# Recognition of an antitoxin domain by an antibody Fv

The starting design was an antibody Fv modelled against an antitoxin Xre/MbcA/ParS-like toxin-binding domain-containing protein from Pseudomonadaceae.

Target: MVRSASEIELIKAATDLFVGDEQRTAEWLNMPAKALNGRRPINMTNSDAELRLALDLIGRLQHGIFT

Starting design: VH: EVQLVESGAEVKKPGSSVKVSCKASGDTSGIYFLSWVRQAPGQGLEWMGGIIAIANIWNYAQKFQGRVTITADESTSTAYMELSSLRSEDTAVYYCARREFRSSPTTPRSDVKEVWGQGTTVTVSS VL: QSALTQPASVSGSLGQSVTISCTGSSSYDIGDSVVSWYQQHPGKAPNLMIYDTNRPSGVSNRFSGSKSGNTASLTISGLQAEDEADYYCSSLTEIFTVVFGGGTKLTVL

Folding the sequences together gives this model.
């Protein structure tokens, strides 16, 4: 399966969120989240706006408590 | 501001389960980290697990893996902790605690909001 | 035994300063985690005093926190009778796991 640049960027950001835990990352990418209006993170790659929403969520999770 | 109210005290027999609720009121919008922390009589604080419900992220302390389940019902602003296979050493006060995520990295850390429930006493005895 | 080590007790006289330490282990480094400090009076829920070296709004400026290497410290200046309580440190990791220290009983003499 060939991944788009947007999918690669999202997967990399999610992998960083879970500190390299690939199984945990894959599980999260495929779970609907209320923070994404019930969408699965992996499906947030159809537009720049959707990608930004998913990346902003990851950023808030990483930096909302720590920085 | 948010307030947390926990369910009432419980008396349980060994081998049973308990489910403690934690209802949030006030401005409950946003992303938050909700923890369950217990304290046995005369002992220190012990983290059991936590959840970021709207992002679908959770973790449990290794000691409680397989016995604890933490859930949230966002429509009622209520979190739950269920502990199964109770033993006498599970006798404790059970607290919920909620920490808001900052909306941006530039939000001052002095604005951090963390609130605790009043605690729920669970007594396990035969 | 907790991965965070605190002294079991500390004491100080009214008006003095005390410092309570919280040290990770060789297998549990707190350098990159968020270390928080809590005050707990008997029969009450813990109260957040310090969030990663920062003081939340409403907490007295007599409380300060610092962290160097694998040790975090809570300093309480101008000790008052109501400061007599149990104090806990906690460590929140980047993967959202938390560990509490064993707690320190502060006695005000």
């Amino acid at each position: 399966m060939v991944r788009s640049a947007s999918e690669i960027e999202l997967i990399k950001a999610a992998t960083d969120l879970f500190v390299g835990d690939e199984q945990r990352t894959a599980e999260w990418l495929n779970m609907p989240a209320k923070a994404l209006n019930g969408r699965r993170p992996i499906n947030m790659t159809n537009s720049d706006a959707e990608l930004r929403l998913a990346l902003d969520l990851i950023g808030r999770l990483q930096h909302g408590i720590f920085t | 501001e948010v307030q947390l109210v926990e369910s009432g005290a419980e008396v349980k027999k060994p081998g049973s389960s308990v489910k403690v609720s934690c209802k949030a009121s006030g401005d409950t919008s946003g992303i938050y980290f909700l923890s369950w922390v217990r304290q046995a009589p005369g002992q220190g604080l012990e983290w059991m697990g936590g959840i970021i419900a709207i992002a679908n992220i959770w973790n449990y302390a290794q000691k409680f893996q397989g016995r604890v389940t933490i859930t949230a019902d966002e429509s009622t602003s209520t979190a739950y902790m269920e502990l199964s296979s109770l033993r006498s050493e599970d006798t404790a006060v059970y607290y919920c605690a909620r920490r808001e995520f900052r909306s941006s990295p530039t939000t001052p850390r002095s604005d951090v909001k963390e609130v605790w429930g009043q605690g729920t006493t669970v007594t396990v005895s035969s | 035994q907790s991965a965070l080590t605190q002294p079991a007790s500390v004491s100080g006289s009214l008006g003095q300063s005390v410092t309570i330490s919280c040290t990770g282990s060789s297998s549990y480094d707190i350098g990159d985690s968020v270390v928080s400090w809590y005050q707990q009076h008997p029969g009450k829920a813990p109260n957040l005093m310090i969030y990663d070296t920062n003081r939340p709004s409403g907490v007295s400026n007599r409380f300060s926190g610092s962290k160097s290497g694998n040790t975090a410290s809570l300093t309480i200046s101008g000790l008052q009778a109501e400061d007599e309580a149990d104090y806990y440190c906690s460590s929140l990791t980047e993967i959202f796991t938390v560990v509490f220290g064993g707690g320190t009983k502060l006695t005000v003499l």

Heavy- and light-chain residues carry the prefixes H: and L: and are numbered sequentially along each chain; target residues have no prefix. All structures and outcomes came from prediction rather than measurement, and real binding may differ.

CDR-H2 lay against Phe18, Trp28, Met31 and Leu61 and hydrogen-bonded to the target loop spanning Pro32 to Ala35. CDR-H3 and the light chain gathered around the C-terminal residues. Each variant was built on the best design so far, called the template, and compared with it.

## 1. H:Ile57 and L:Thr93

The first variant changed H:isoleucine 57 to tyrosine and L:threonine 93 to valine. The isoleucine had rested against Phe18 and Trp28, while the threonine grazed Phe66. The pair was predicted to be deleterious. No reliable pose emerged, though tyrosine may have crowded its aromatic neighbours.

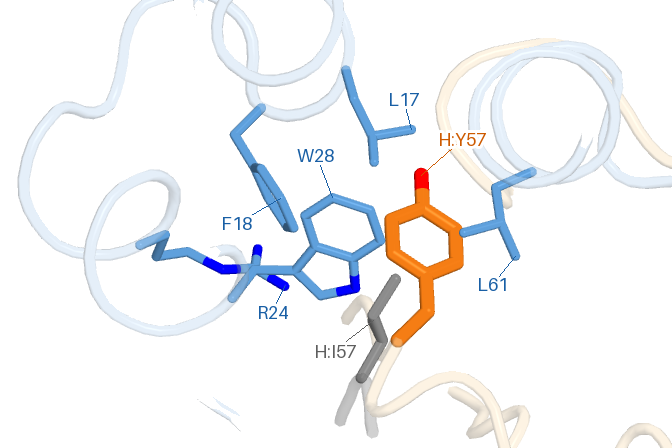
H:isoleucine 57 (gray) to tyrosine (orange), with target residues including Phe18 and Trp28 in blue. Only one of the repeated predictions is pictured each time, with dashes for its possible hydrogen bonds; a bond that most other predictions lack is treated as absent in the text.

## 2. H:Ile54 and H:Trp58

H:isoleucine 54 to phenylalanine was paired with H:tryptophan 58 to valine. H:Ile54 had met Lys34 and Ala35 through packing and backbone hydrogen bonds; H:Trp58 covered Met31 and bonded to Arg24 through its backbone. The predicted effect was strongly deleterious. The complex could not be placed with confidence; valine plausibly offered Met31 too little surface.

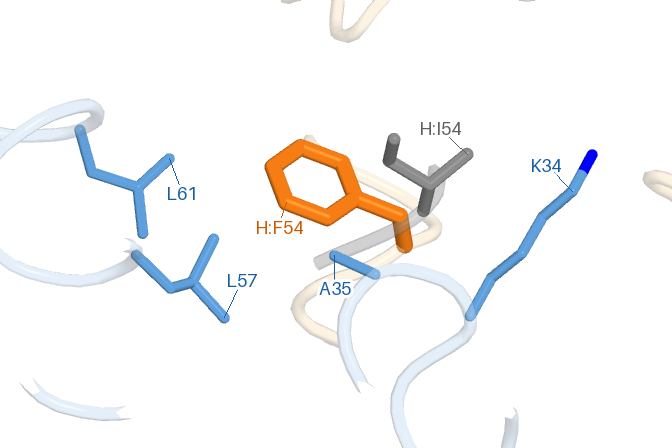
H:isoleucine 54 to phenylalanine, beside Lys34 and Ala35.

## 3. H:Ala55, H:Asn56 and H:Phe101

The edits were H:alanine 55 to tyrosine, H:asparagine 56 to methionine and H:phenylalanine 101 to asparagine. The alanine had contacted Trp28 and Leu61, the asparagine Met31 and Pro32, and the phenylalanine Leu61, Gly64 and Ile65. Together the edits were predicted to be strongly deleterious. The pose was uncertain, but methionine could not have reproduced asparagine's side-chain hydrogen bonding.

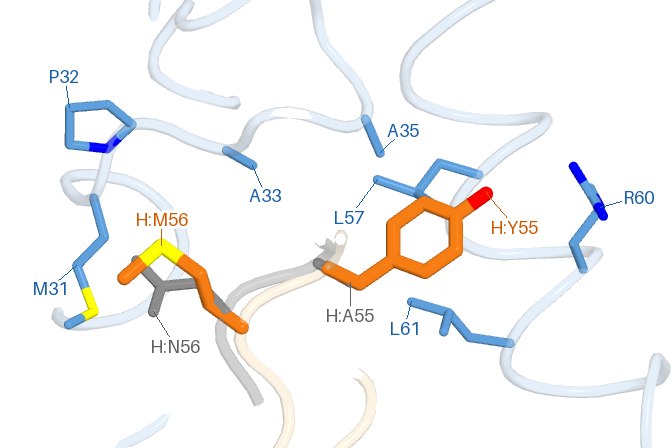
H:alanine 55 to tyrosine and H:asparagine 56 to methionine, overlaid on the template pose near Met31 and Leu61.

## 4. H:Ile31, H:Ile54 and H:Ala55

This variant took H:isoleucine 31 to valine, H:isoleucine 54 to valine and H:alanine 55 to serine. The original side chains had touched Arg60, the Lys34–Ala35 pair and Leu61, respectively. Though conservative, the set was predicted to be highly deleterious. No dependable pose remained; less nonpolar surface and a hydroxyl beside Leu61 may both have mattered.

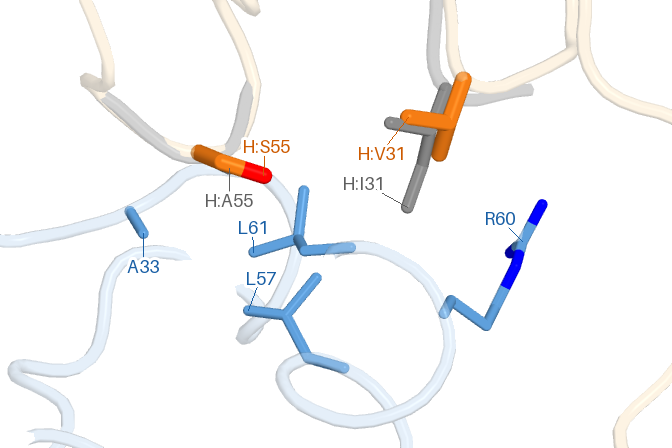
H:alanine 55 to serine and H:isoleucine 31 to valine, overlaid on the template pose near Arg60 and Leu61.

## 5. H:Ala55 and H:Ile57

H:alanine 55 to phenylalanine and H:isoleucine 57 to leucine altered side chains that together faced Leu61, Phe18 and Trp28. A strongly deleterious effect was predicted, with no trustworthy pose. Both replacements were hydrophobic, suggesting that size and shape also counted here.

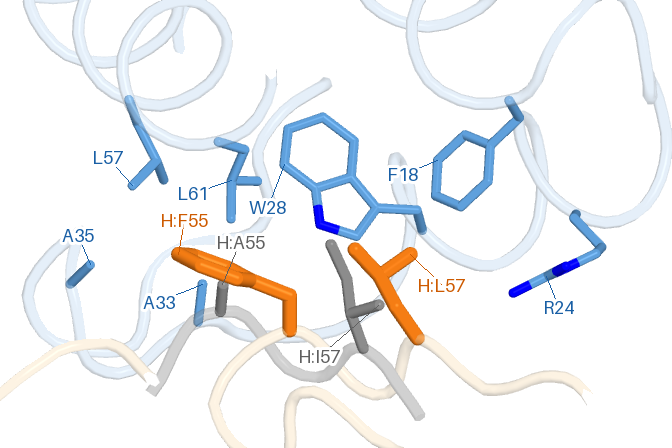
H:alanine 55 to phenylalanine and H:isoleucine 57 to leucine, among Phe18, Trp28 and Leu61.

## 6. H:Phe101 and H:Arg102

In CDR-H3, H:phenylalanine 101 to glutamine accompanied H:arginine 102 to tyrosine. The phenyl ring had lain across Leu61, Gly64 and Ile65, and the arginine had hydrogen-bonded to His63 and Thr67. The variant was predicted to be beneficial and became the template. Glutamine packed only against Gly64, tyrosine skimmed Arg60, His63 and Gly64, and H:Ile57 gained Leu61. These mostly sparser contacts did not explain the gain.

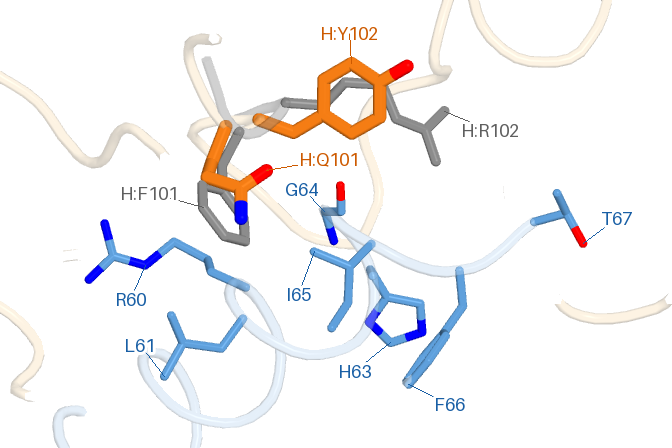
H:phenylalanine 101 to glutamine and H:arginine 102 to tyrosine, near His63, Gly64 and Ile65.

## 7. H:Ile57, L:Asp32 and L:Glu94

H:isoleucine 57 to tyrosine returned with L:aspartate 32 to lysine and L:glutamate 94 to isoleucine. H:Ile57 had contacted Phe18 and Leu61, L:Asp32 had grazed Phe66, and L:Glu94 had lain against Val19 and Phe66. The combination was predicted to be strongly deleterious. As before with H:Tyr57, no reliable pose formed, although the charge changes could have contributed.

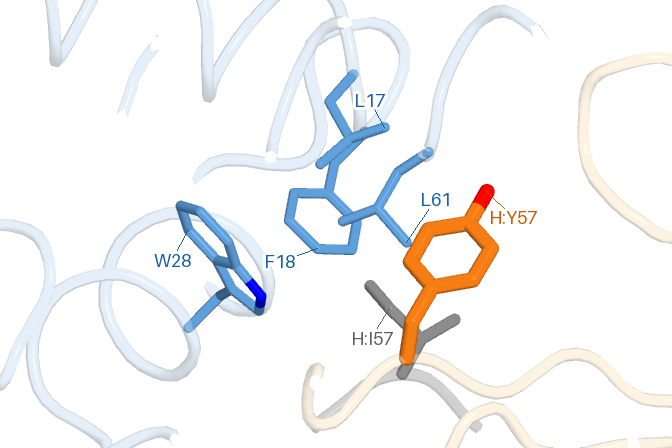
H:isoleucine 57 to tyrosine, with Phe18, Trp28 and Leu61.

## 8. L:Glu94

A single edit, L:glutamate 94 to arginine, reversed the charge beside Val19 and Phe66. It was predicted to be beneficial and was carried forward. Arginine kept both contacts, formed a salt bridge with Asp16 and hydrogen-bonded to that residue's backbone. Its long stem probably preserved the packing while bringing a complementary charge to the aspartate.

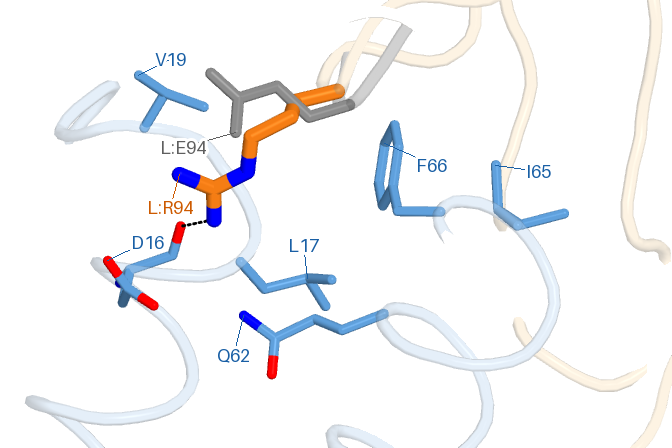
L:glutamate 94 to arginine, with Asp16, Val19 and Phe66.

## 9. H:Gln101

H:glutamine 101 to asparagine shortened a side chain that by now only brushed Gly64. The edit was predicted to be neutral, and the template stood. Asparagine lightly touched His63, Gly64 and Thr67; H:Ser103 gained His63, while L:Ile95 lost Val19. Neither amide appeared to contribute much.

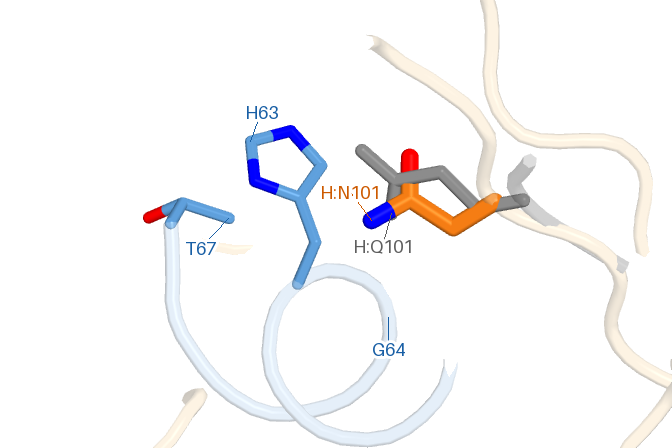
H:glutamine 101 to asparagine, near His63, Gly64 and Thr67.

## 10. H:Ala55 and L:Ile95

H:alanine 55 to tyrosine was combined with L:isoleucine 95 to glutamine, at side chains touching Leu61 and Val19, respectively. The prediction was strongly deleterious. Glutamine retained Val19, and tyrosine reached Ala35, Leu57 and Leu61, but the pose shifted. Although L:Phe96 gained Leu61, H:Ile31 lost Arg60, H:Ile52 lost Leu61 and L:Leu92 lost Ile65. The larger ring may have displaced the surrounding interface.

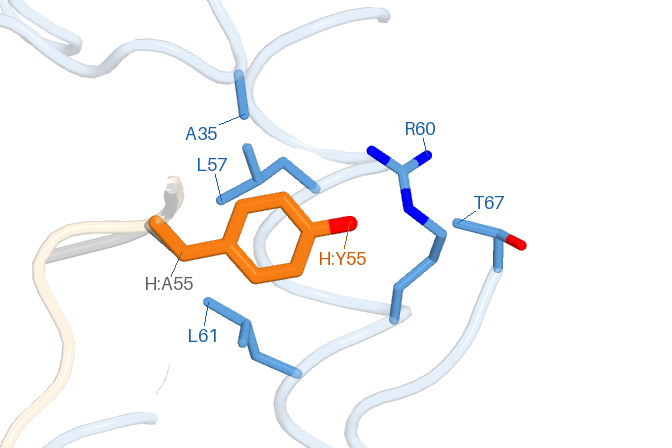
H:alanine 55 to tyrosine, with Ala35, Leu57 and Leu61.

## 11. H:Ala55 and L:Arg94

H:alanine 55 to glycine and L:arginine 94 to tryptophan changed the residues facing Leu61 and Asp16. This pairing was predicted to be highly deleterious. With the pose unresolved, removal of the methyl group and of the positive charge were both plausible causes.

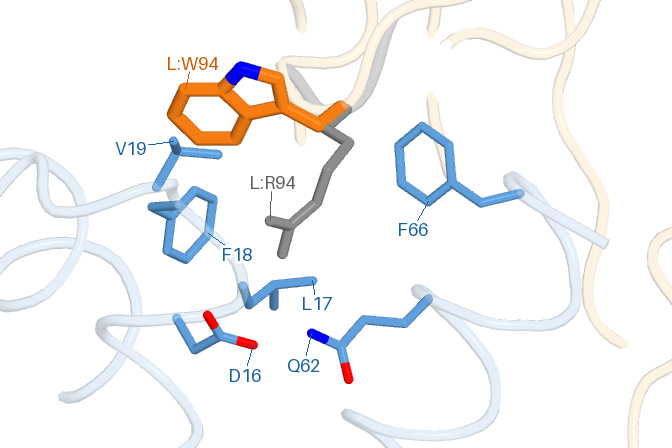
L:arginine 94 to tryptophan, overlaid on the template pose near Asp16, Val19 and Phe66.

## 12. H:Ile52, H:Ala55 and L:Leu92

The edits were H:isoleucine 52 to tryptophan, H:alanine 55 to tyrosine and L:leucine 92 to valine. The first two positions had shared Leu61, and the third had met Ile65. Their joint effect was predicted to be strongly deleterious. Tryptophan added Ile65, tyrosine added Ala35 and Leu57, and H:Glu74 formed a salt bridge with Lys34. However, valine scarcely reached Ile65 and H:Ile31 again lost Arg60, suggesting that bulk around Leu61 disturbed the fit.

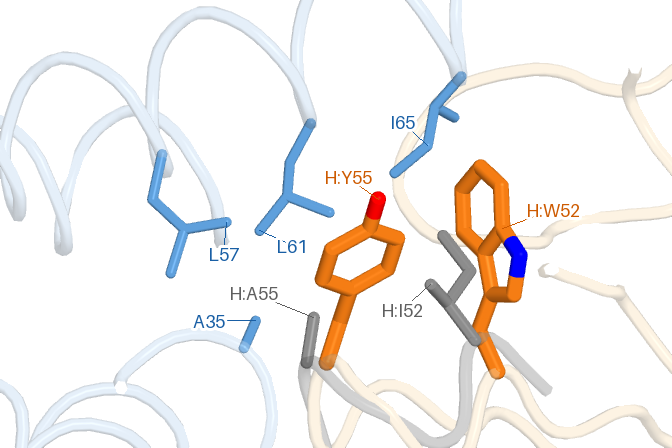
H:alanine 55 to tyrosine and H:isoleucine 52 to tryptophan, around Leu57, Leu61 and Ile65.

## 13. H:Ile54, H:Tyr102 and L:Val34

H:isoleucine 54 to phenylalanine came with H:tyrosine 102 to arginine and L:valine 34 to isoleucine. H:Ile54 had engaged Lys34 and Ala35, H:Tyr102 had grazed Arg60, and L:Val34 had touched Phe66. The variant was predicted to be deleterious. Arginine only brushed Gly64, L:Ile34 kept Phe66, and L:Tyr51 gained a hydrogen bond to Ile65. Phenylalanine preserved the packing but lost the backbone bond with Lys34, a possible source of the penalty.

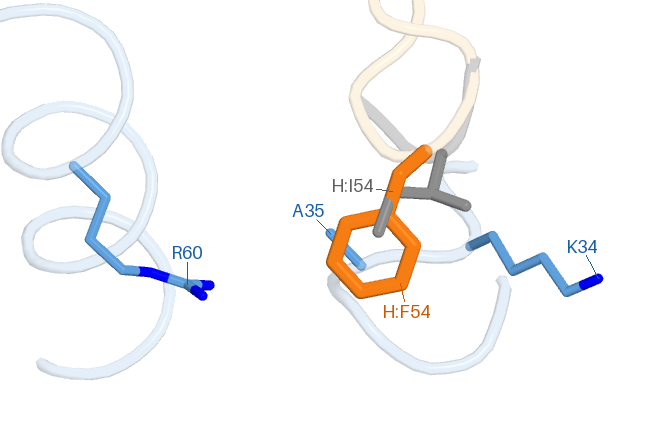
H:isoleucine 54 to phenylalanine, with Lys34, Ala35 and Arg60.

## 14. H:Trp58, L:Asp32 and L:Arg94

This variant changed H:tryptophan 58 to valine, L:aspartate 32 to serine and L:arginine 94 to lysine. Tryptophan had engaged Arg24 and Met31, and arginine Asp16, Val19 and Phe66; aspartate had no stable partner. A strongly deleterious outcome was predicted. Valine merely grazed Arg24, lysine grazed Val19, and serine stayed free. The salt bridge vanished despite the conserved charge, hinting that arginine's reach and guanidinium group mattered, though losing Met31 may also have been costly.

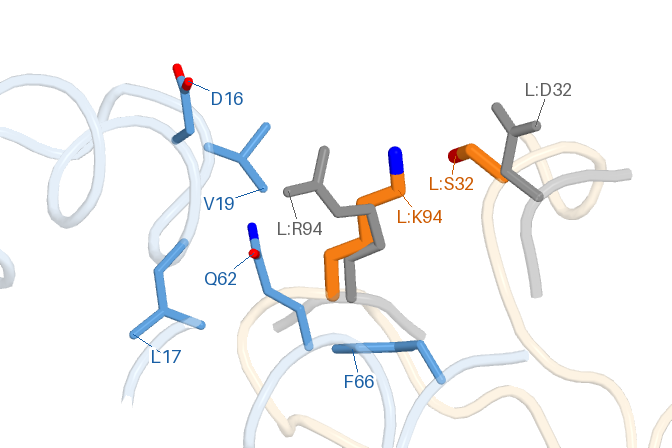
L:arginine 94 to lysine and L:aspartate 32 to serine, with Asp16, Val19 and Phe66.

## 15. H:Asn56, L:Arg94 and L:Phe96

H:asparagine 56 to aspartate joined L:arginine 94 to threonine and L:phenylalanine 96 to tyrosine. The asparagine had bonded to the Pro32 backbone and the arginine to Asp16, while the phenylalanine touched Leu17 and Ile65. The trio was predicted to be highly deleterious and gave no credible pose. Aspartate's inability to donate a side-chain hydrogen bond and threonine's lack of charge were possible reasons.

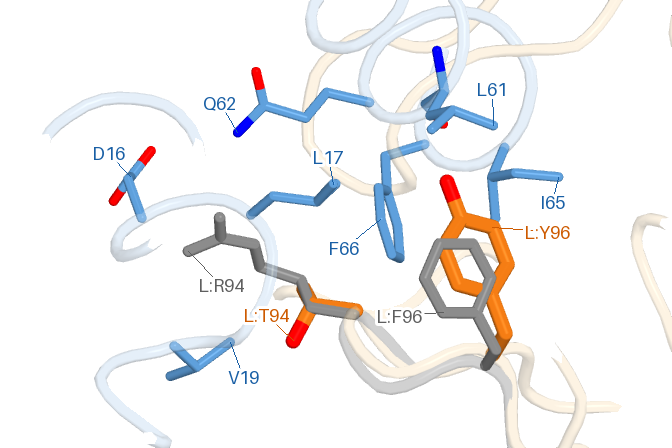
L:phenylalanine 96 to tyrosine and L:arginine 94 to threonine, overlaid on the template pose near Asp16, Leu17 and Ile65.

## 16. H:Ile54, H:Trp58 and L:Arg94

H:isoleucine 54 to phenylalanine, H:tryptophan 58 to isoleucine and L:arginine 94 to leucine replaced partners of Lys34, Met31 and Asp16, respectively. The result was predicted to be strongly deleterious. The pose was too uncertain to apportion the effect, although leucine could not have kept the salt bridge.

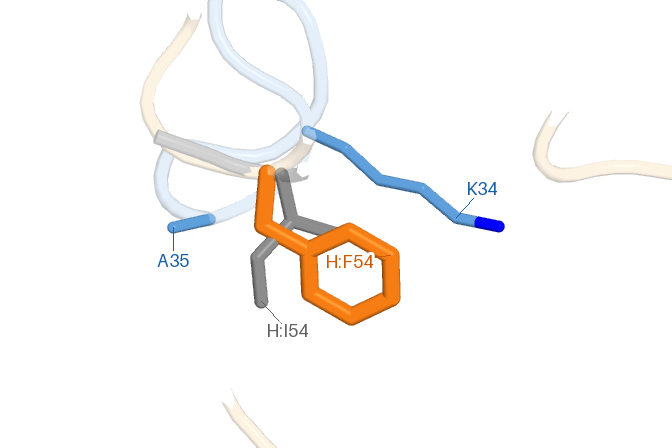
H:isoleucine 54 to phenylalanine, next to Lys34 and Ala35.

## 17. H:Gln101, H:Tyr102 and H:Ser104

The edits were H:glutamine 101 to leucine, H:tyrosine 102 to arginine and H:serine 104 to histidine. Glutamine had skimmed Gly64, and the other two Arg60. The set was predicted to be beneficial and was retained. Leucine nestled against Leu61, Gly64 and Ile65, arginine hydrogen-bonded to the backbones of His63, Gly64 and Phe66, and both bonded to Arg60 through their own backbones. Histidine had no lasting contact. Elsewhere, H:Pro105 gained His63, L:Tyr51 Ile65 and L:Leu92 Phe66. Because H:Arg102 had made little contact in variant 13, leucine may have helped seat the loop, though no edit was isolated.

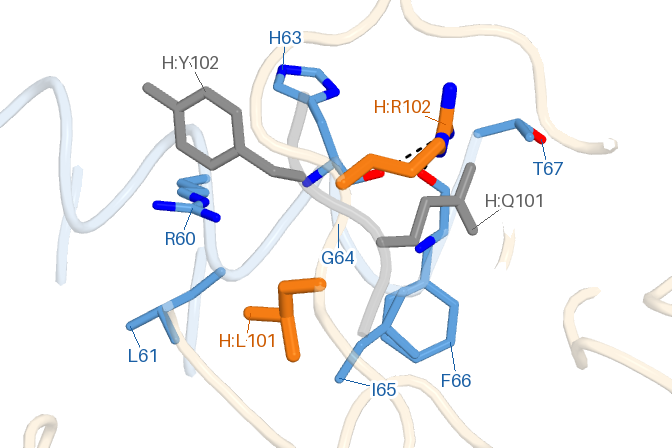
H:tyrosine 102 to arginine and H:glutamine 101 to leucine, with Arg60, Leu61, His63 and Gly64.

## What the predictions favored

Variant 17 ranked best overall, far above the starting design in the predictions. It differed from the start at H:Leu101, H:His104 and L:Arg94, and its interface was modelled with confidence.

Final design: VH: EVQLVESGAEVKKPGSSVKVSCKASGDTSGIYFLSWVRQAPGQGLEWMGGIIAIANIWNYAQKFQGRVTITADESTSTAYMELSSLRSEDTAVYYCARRELRSHPTTPRSDVKEVWGQGTTVTVSS VL: QSALTQPASVSGSLGQSVTISCTGSSSYDIGDSVVSWYQQHPGKAPNLMIYDTNRPSGVSNRFSGSKSGNTASLTISGLQAEDEADYYCSSLTRIFTVVFGGGTKLTVL

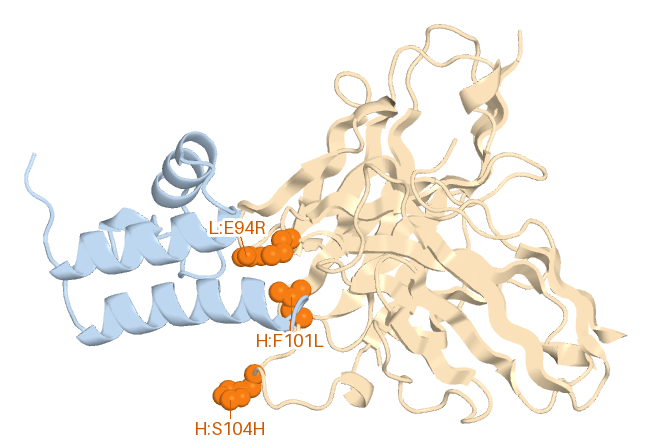
The final complex, with the target pale blue, the binder pale orange and side chains that differ from the start as orange spheres.

The predictions favored a closely fitted CDR-H2: aliphatic H:Ile52 and H:Ile57 around Leu61, small H:Ala55 beside them, H:Ile54 along Lys34 and Ala35, a hydrogen-bond donor at H:Asn56, and the broad ring of H:Trp58 over Met31. The target's C-terminal segment was best served by H:Leu101 together with H:Arg102, with nonpolar L:Val34, L:Leu92 and L:Phe96 against Ile65 and Phe66. L:Arg94, opposite Asp16, was the only predicted gain traced to a single edit.

Variants that replaced H:Ala55, put aromatic rings in place of the CDR-H2 isoleucines, shrank H:Trp58 or gave up L:Arg94 were all disfavored. Those edits always came in combination, so their individual costs remained uncertain, but the predictions favored avoiding them even where they added contacts.